# Substitutions in a minibinder against a DUF1127 protein

The target was a DUF1127 domain-containing protein from Mesorhizobium sp.

Target sequence: MSAAQRAKHLDERGLRLAISVIELWISISASRLGYWRDLGMSDEKIRIRLGLLHTDHHTMVDTYERRFGELPRRPLGSVVTSGAF

Starting binder sequence: MSEEKKEYLKMSREELVEKVYKEAEKALMEIAFSPLGKKFFKGKGGKKSIKEIKKIFKIIESIEGFSNETLADVIIYLKDLEKKVKELSKKLEQ

Co-folded model of the target and the binder:
């Protein structure tokens, strides 16, 4: 089941958690892009995964807004990174 | 030493790091998207779920200091965590 399909079946709080987790994961992944490269992880693979995560994130936030009429609040906090894409 | 760990120790550091990244993502998504997510936030399970999510993020933040042996141990831990979450999710759907 895709992230988009799972997002439709989560309640409001569950969807907020999932959005928060994806945002934090994107933030950590993006902030460590140079480090992942230095450890030997392929830049291309990381960028592809970050792109997929951004697509899932966009879909989930859109789904939340359509279902509940507001932007989601994040139980794990909202993270802003300068290196995120 | 388990046979699975022996196989991971044959891998390059690049392969180990990539697998840690993949397994961390899988475990995080399983916790966040499972039916357990609802119960994890409303009860004692919720504190444990948040604790496990934070532990995964700490692992990733600390990954540069891990030996290849530690990376192998982390991979096994993350795979077991994903499996455990899936099993608990099935029980809660009864």
């Amino acid at each position: 089941m895709s992230a988009a399909q799972r997002a439709k079946h989560l309640d409001e709080r569950g969807l907020r958690l999932a959005i928060s987790v994806i945002e934090l994961w994107i933030s950590i992944s993006a902030s460590r892009l140079g480090y992942w490269r230095d450890l030997g992880m392929s830049d291309e693979k990381i960028r592809i995964r970050l792109g997929l995560l951004h697509t899932d994130h966009h879909t989930m936030v859109d789904t939340y807004e359509r279902r509940f009429g507001e932007l989601p609040r994040r139980p794990l906090g909202s993270v802003v990174t300068s290196g995120a894409f | 030493m388990s046979e699975e760990k022996k196989e991971y120790l044959k891998m390059s550091r690049e392969e180990l790091v990539e697998k840690v990244y993949k397994e961390a993502e899988k475990a995080l998504m399983e916790i966040a998207f499972s039916p357990l997510g609802k119960k994890f936030f409303k009860g004692k399970g919720g504190k444990k779920s948040i604790k496990e999510i934070k532990k995964i993020f700490k692992i990733i933040e600390s990954i540069e200091g891990f030996s290849n042996e530690t990376l192998a141990d982390v991979i096994i831990y993350l795979k077991d965590l994903e499996k455990k979450v899936k099993e608990l999710s099935k029980k809660l759907e009864q």

Every structure and every effect on binding described here was computed, not measured.

1. The first design made A32S+I53K in the starting binder, which served as the reference. Ala32 lay against target Ala18 and Val21, while Ile53 grazed target Leu17, Val21 and Leu76. The pair was predicted to bind much more weakly, and no reliable complex emerged. Polar groups probably suited this hydrophobic patch poorly, though neither substitution was tested alone.

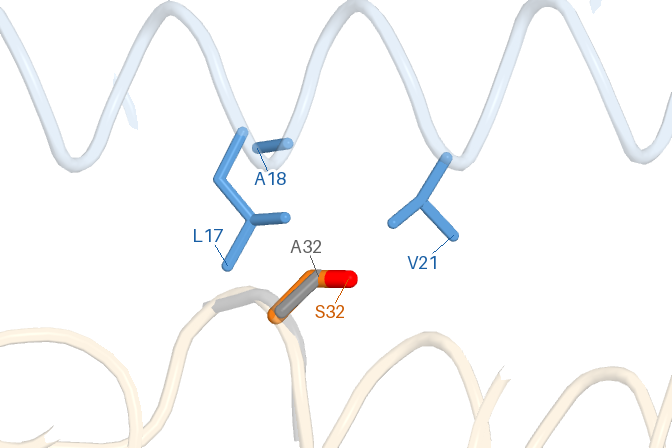
A32S overlaid on the reference pose, with the old side chain gray, the new one orange, and target Leu17, Ala18 and Val21 blue. These views use one predicted model apiece and draw its polar contacts as dashes; the text counts only contacts that most of the models share.

2. A32F changed only the alanine facing target Ala18 and Val21. The predicted loss was large. The binder could not be placed with confidence, perhaps because a spot that fitted a methyl group had no room for a ring.

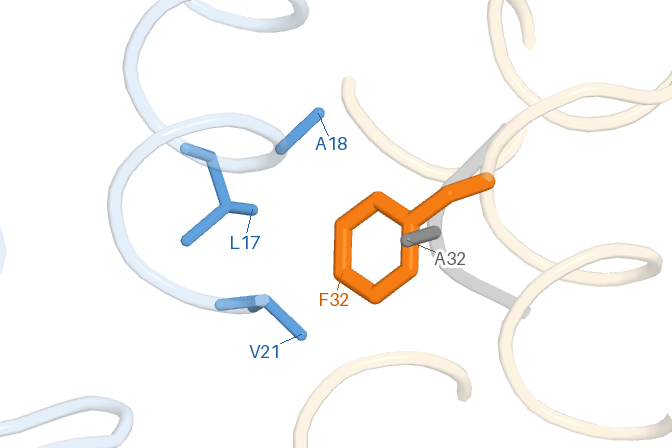
A32F beside target Leu17, Ala18 and Val21.

3. In the binder's third helix, I60N replaced an isoleucine resting on target Trp25 and Ile28. By the model, this design was far less likely to bind. Its placement was uncertain, but an amide would be a poor replacement for hydrocarbon against those nonpolar side chains.

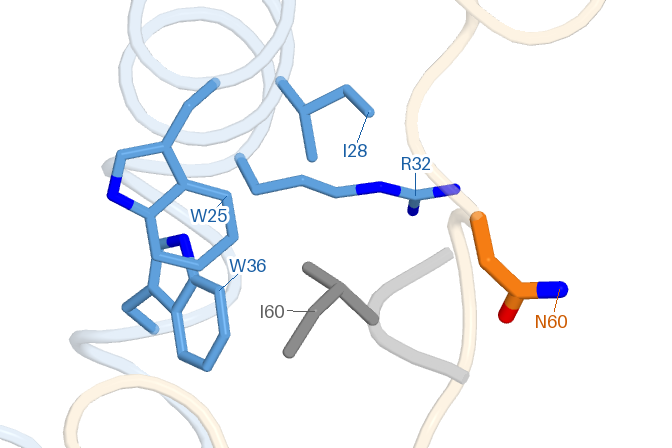
I60N overlaid on the reference pose, near target Trp25 and Ile28.

4. F57L exchanged the binder ring that touched target Leu24, Trp25 and Ile28. A large predicted loss followed, with no dependable binding mode. Hydrophobicity alone seemed insufficient, and leucine may have lacked the breadth to span this surface.

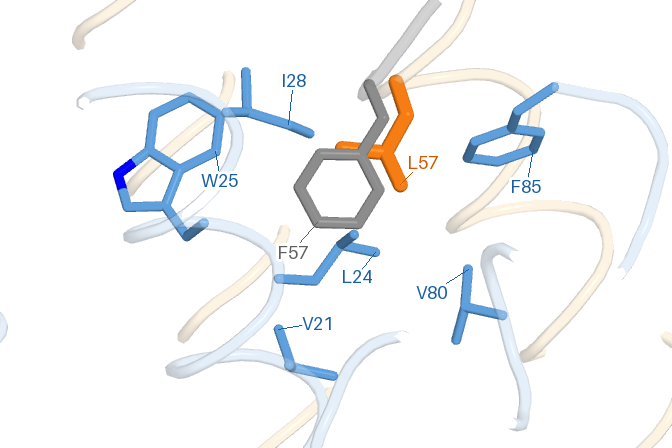
F57L among target Leu24, Trp25 and Ile28.

5. R13W+Y21I altered the binder's second helix. Arg13 only brushed target Leu39, whereas Tyr21 contacted target Trp25, Trp36 and Arg49 and hydrogen-bonded to target Ser29. Binding was predicted to be much weaker, and the model settled on no clear complex. Losing the well-connected tyrosine was a plausible cause, although the new tryptophan could have contributed.

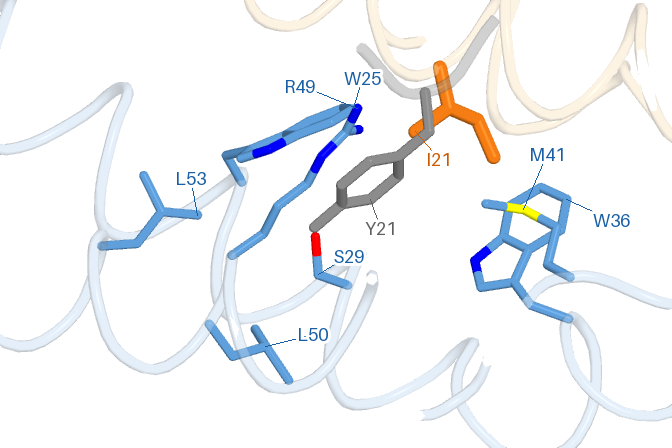
Y21I with target Trp25, Ser29, Trp36 and Arg49.

6. E25V replaced a binder glutamate lying against target Trp25. The model made this design far less likely to bind and gave no trustworthy contacts. Valine offers no hydrogen-bond acceptor in its side chain and is less comfortable in a helix, and either could have mattered.

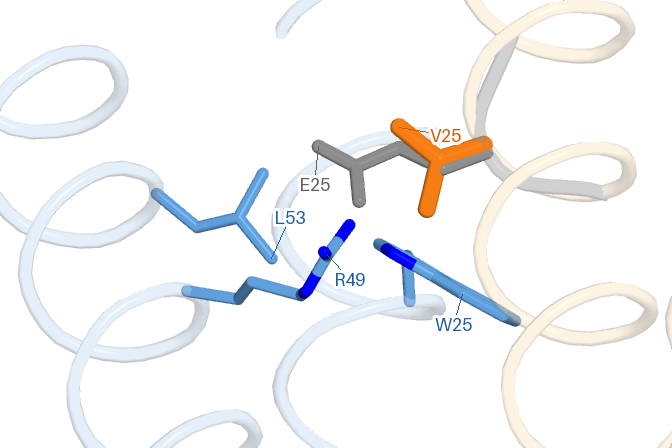
E25V overlaid on the reference pose, near target Trp25, Arg49 and Leu53.

7. V17F+Y21T changed the valine touching target Leu39 and the tyrosine set among target Trp25, Ser29, Trp36 and Arg49. The result was a predicted loss. Binder Phe17 reached target Tyr35 and Trp36 as well as Leu39, while Thr21 kept the tryptophans but lost Arg49 and Ser29, hydrogen bond included. The added packing apparently did not make up for the missing tyrosine, though the effects were not separated.

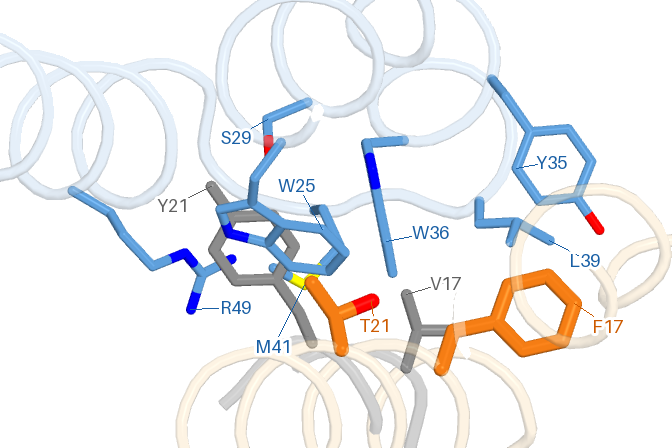
V17F+Y21T with target Trp25, Ser29, Tyr35, Trp36 and Leu39.

8. In F33A+F41Q, the original Phe33 met target Arg6, Ala18 and Met60, and Phe41, in a binder loop, met target Leu17. The design was predicted to bind far more weakly. No convincing arrangement remained, presumably because too much nonpolar contact had gone from this end of the interface.

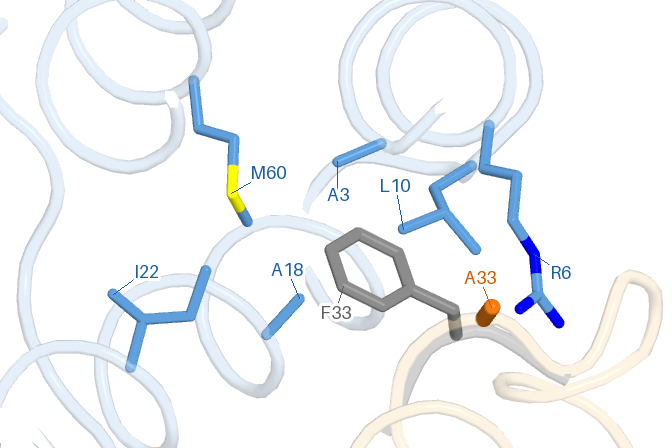
F33A overlaid on the reference pose, near target Arg6, Ala18 and Met60.

9. E64Q turned the binder glutamate beside target Tyr35 into its amide. The predicted loss was large, and the docking became unreliable. The tyrosine contact did not explain this, although lost attraction to nearby target Arg32 was a possibility.

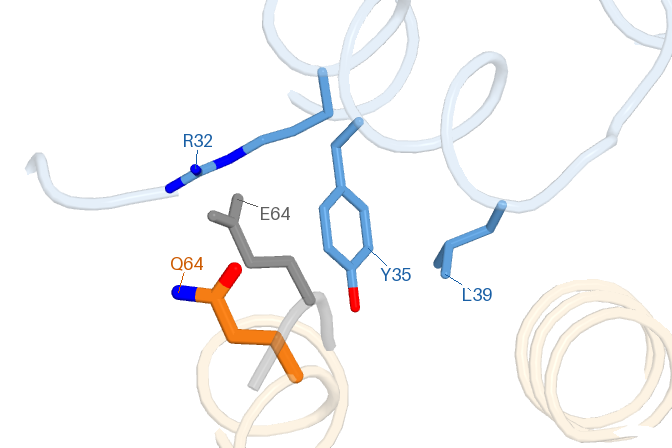
E64Q with target Arg32, Tyr35 and Leu39.

10. F41Q+I63K replaced the phenylalanine on target Leu17 and the isoleucine on target Tyr35. Much weaker binding was predicted, with no well-defined complex. Both substitutions put polar groups at hydrophobic contacts, so either might have been responsible.

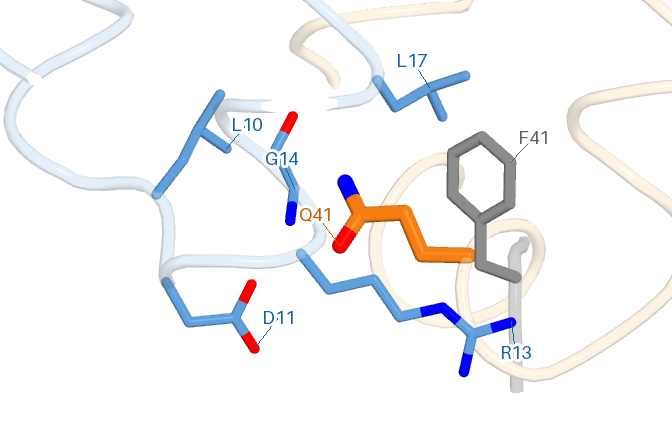
F41Q near target Arg13, Gly14 and Leu17.

11. F33A alone trimmed back the binder side chain that touched target Arg6, Ala18 and Met60. By the model, it was far less likely to bind, and its position on the target was unresolved. This substitution was therefore enough for a large predicted loss without F41Q, suggesting that the ring served as an anchor.

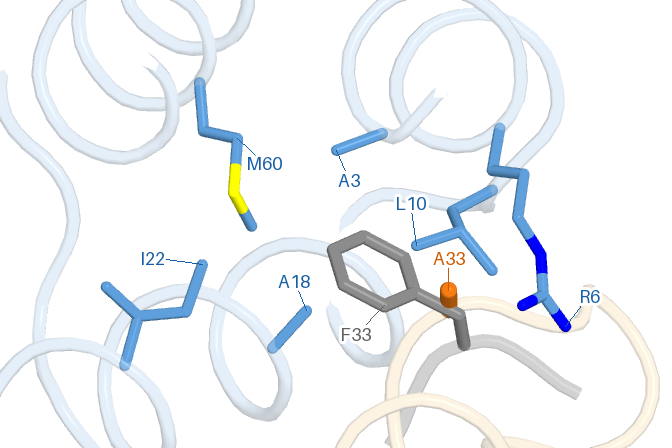
F33A overlaid on the reference pose, with target Ala3, Arg6, Ala18 and Met60.

12. K22D reversed the charge of a binder lysine that lay against the likewise positive target Arg49. This design was predicted to bind more tightly and became the reference. Asp22 formed a salt bridge with that arginine, while binder Phe33 shifted from target Ala18 to Ala7. Turning a repulsion into an attraction was the likely reason.

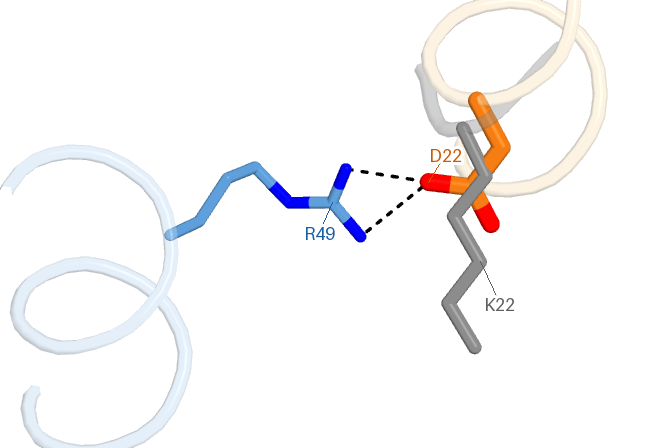
K22D facing target Arg49.

13. D22M+I63F replaced the aspartate paired with target Arg49 and the isoleucine next to target Tyr35. Relative to the new reference, it brought a predicted loss. Met22 touched the arginine without a salt bridge, and Phe63 added target Trp36. Binder Arg13 and Val17 also lost contact with target Tyr35. The broken charge pair probably counted, but the bulkier ring may also have disturbed its neighbors.

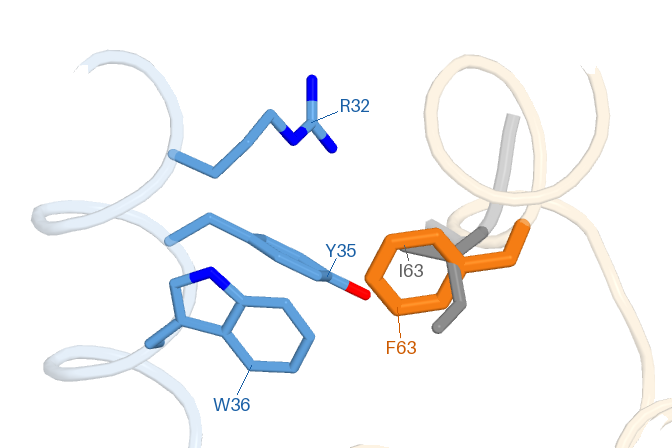
I63F with target Arg32, Tyr35 and Trp36.

14. L28F enlarged the binder leucine that sat against target Val21 and Trp25. The model predicted weaker binding. Phe28 kept the same partners, so the contacts gave no clear explanation, though a rigid ring may have fitted less well.

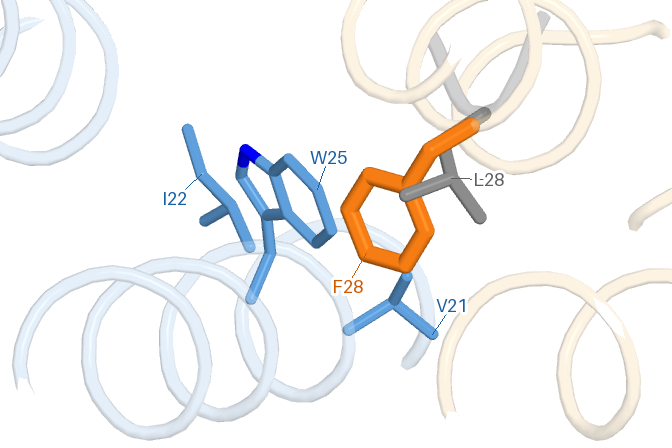
L28F beside target Val21, Ile22 and Trp25.

15. Y77F removed a hydroxyl in the binder's fourth helix, where Tyr77 had no lasting contact with the target. Predicted binding was essentially unchanged, and the substitution was not kept. Phe77 also stayed clear of the target, which probably explained the indifference.

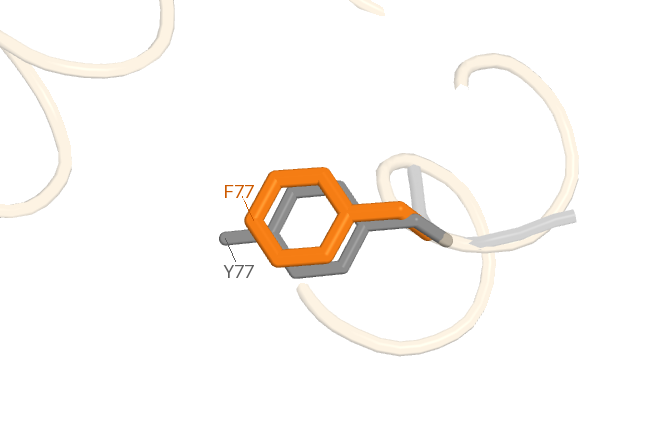
Y77F, with no target residue near enough to be drawn.

16. E14L replaced a binder glutamate that touched target Leu39 in the reference. It gave a predicted gain and was carried forward with K22D. Leu14 covered target Leu39 and the adjoining loop residues Gly40 and Met41. That uncharged patch likely preferred hydrocarbon to a carboxylate, which is costly to strip of water.

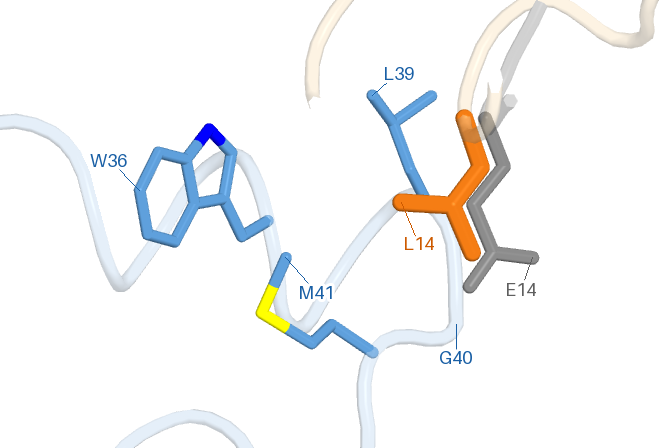
E14L with target Leu39, Gly40 and Met41.

17. E25D+G37N changed a helix residue and a loop residue of the binder. In the reference, Glu25 hydrogen-bonded to target Trp25 and touched target Leu53, while Gly37 had no regular partner. The pair was predicted to bind more tightly, and both substitutions were kept. Asp25 held the hydrogen bond but left Leu53, and Asn37 reached target Leu17. Elsewhere, binder Glu61 gained target Ile28 and binder Leu28 lost target Val21. The new loop contact or the shorter acid could have helped, but neither was isolated.

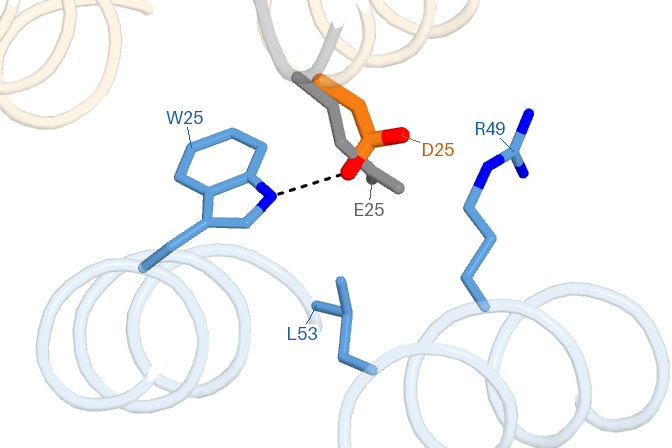
E25D near target Trp25, Arg49 and Leu53.

The best design overall carried E14L+K22D+E25D+G37N. It was predicted to bind far more tightly than the starting binder, through a confidently modelled interface.

Final binder sequence: MSEEKKEYLKMSRLELVEKVYDEADKALMEIAFSPLNKKFFKGKGGKKSIKEIKKIFKIIESIEGFSNETLADVIIYLKDLEKKVKELSKKLEQ

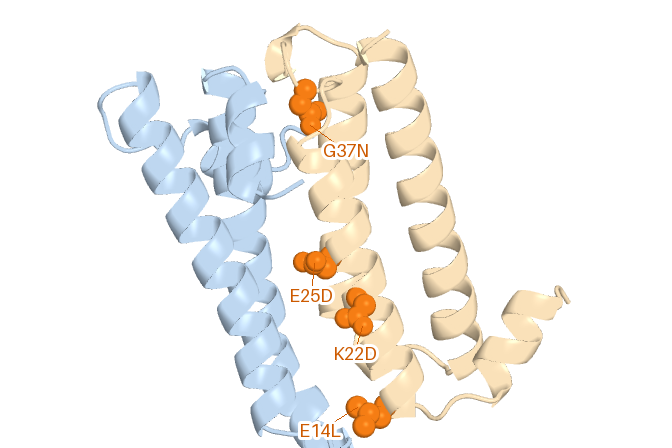
The final complex, with the target pale blue, the binder pale orange and the substituted side chains as orange spheres.

The predictions favored a binder that covered the target's hydrophobic helical face around Trp25, using aromatic rings at binder positions 21 and 57, leucine at 28 and isoleucine at 60. Toward one end they favored the binder's small Ala32 against target Ala18 and Val21, and its broad Phe33 near target Arg6 and Met60. At the other, they preferred binder Leu14 over target Leu39, Gly40 and Met41. Acidic side chains were favored at binder position 22 opposite target Arg49, at 25 beside target Trp25, and at 64, which formed a salt bridge with target Arg32 in the final model. Support for binder Tyr21, Asn37, Phe41, Ile53 and Ile63, and for aspartate over glutamate at 25, came only from paired substitutions. The changes to avoid, by the model, were shrinking the interface rings, putting rings at binder positions 28 or 32, making hydrophobic contacts polar, neutralizing those acids, and setting a positive charge against target Arg49.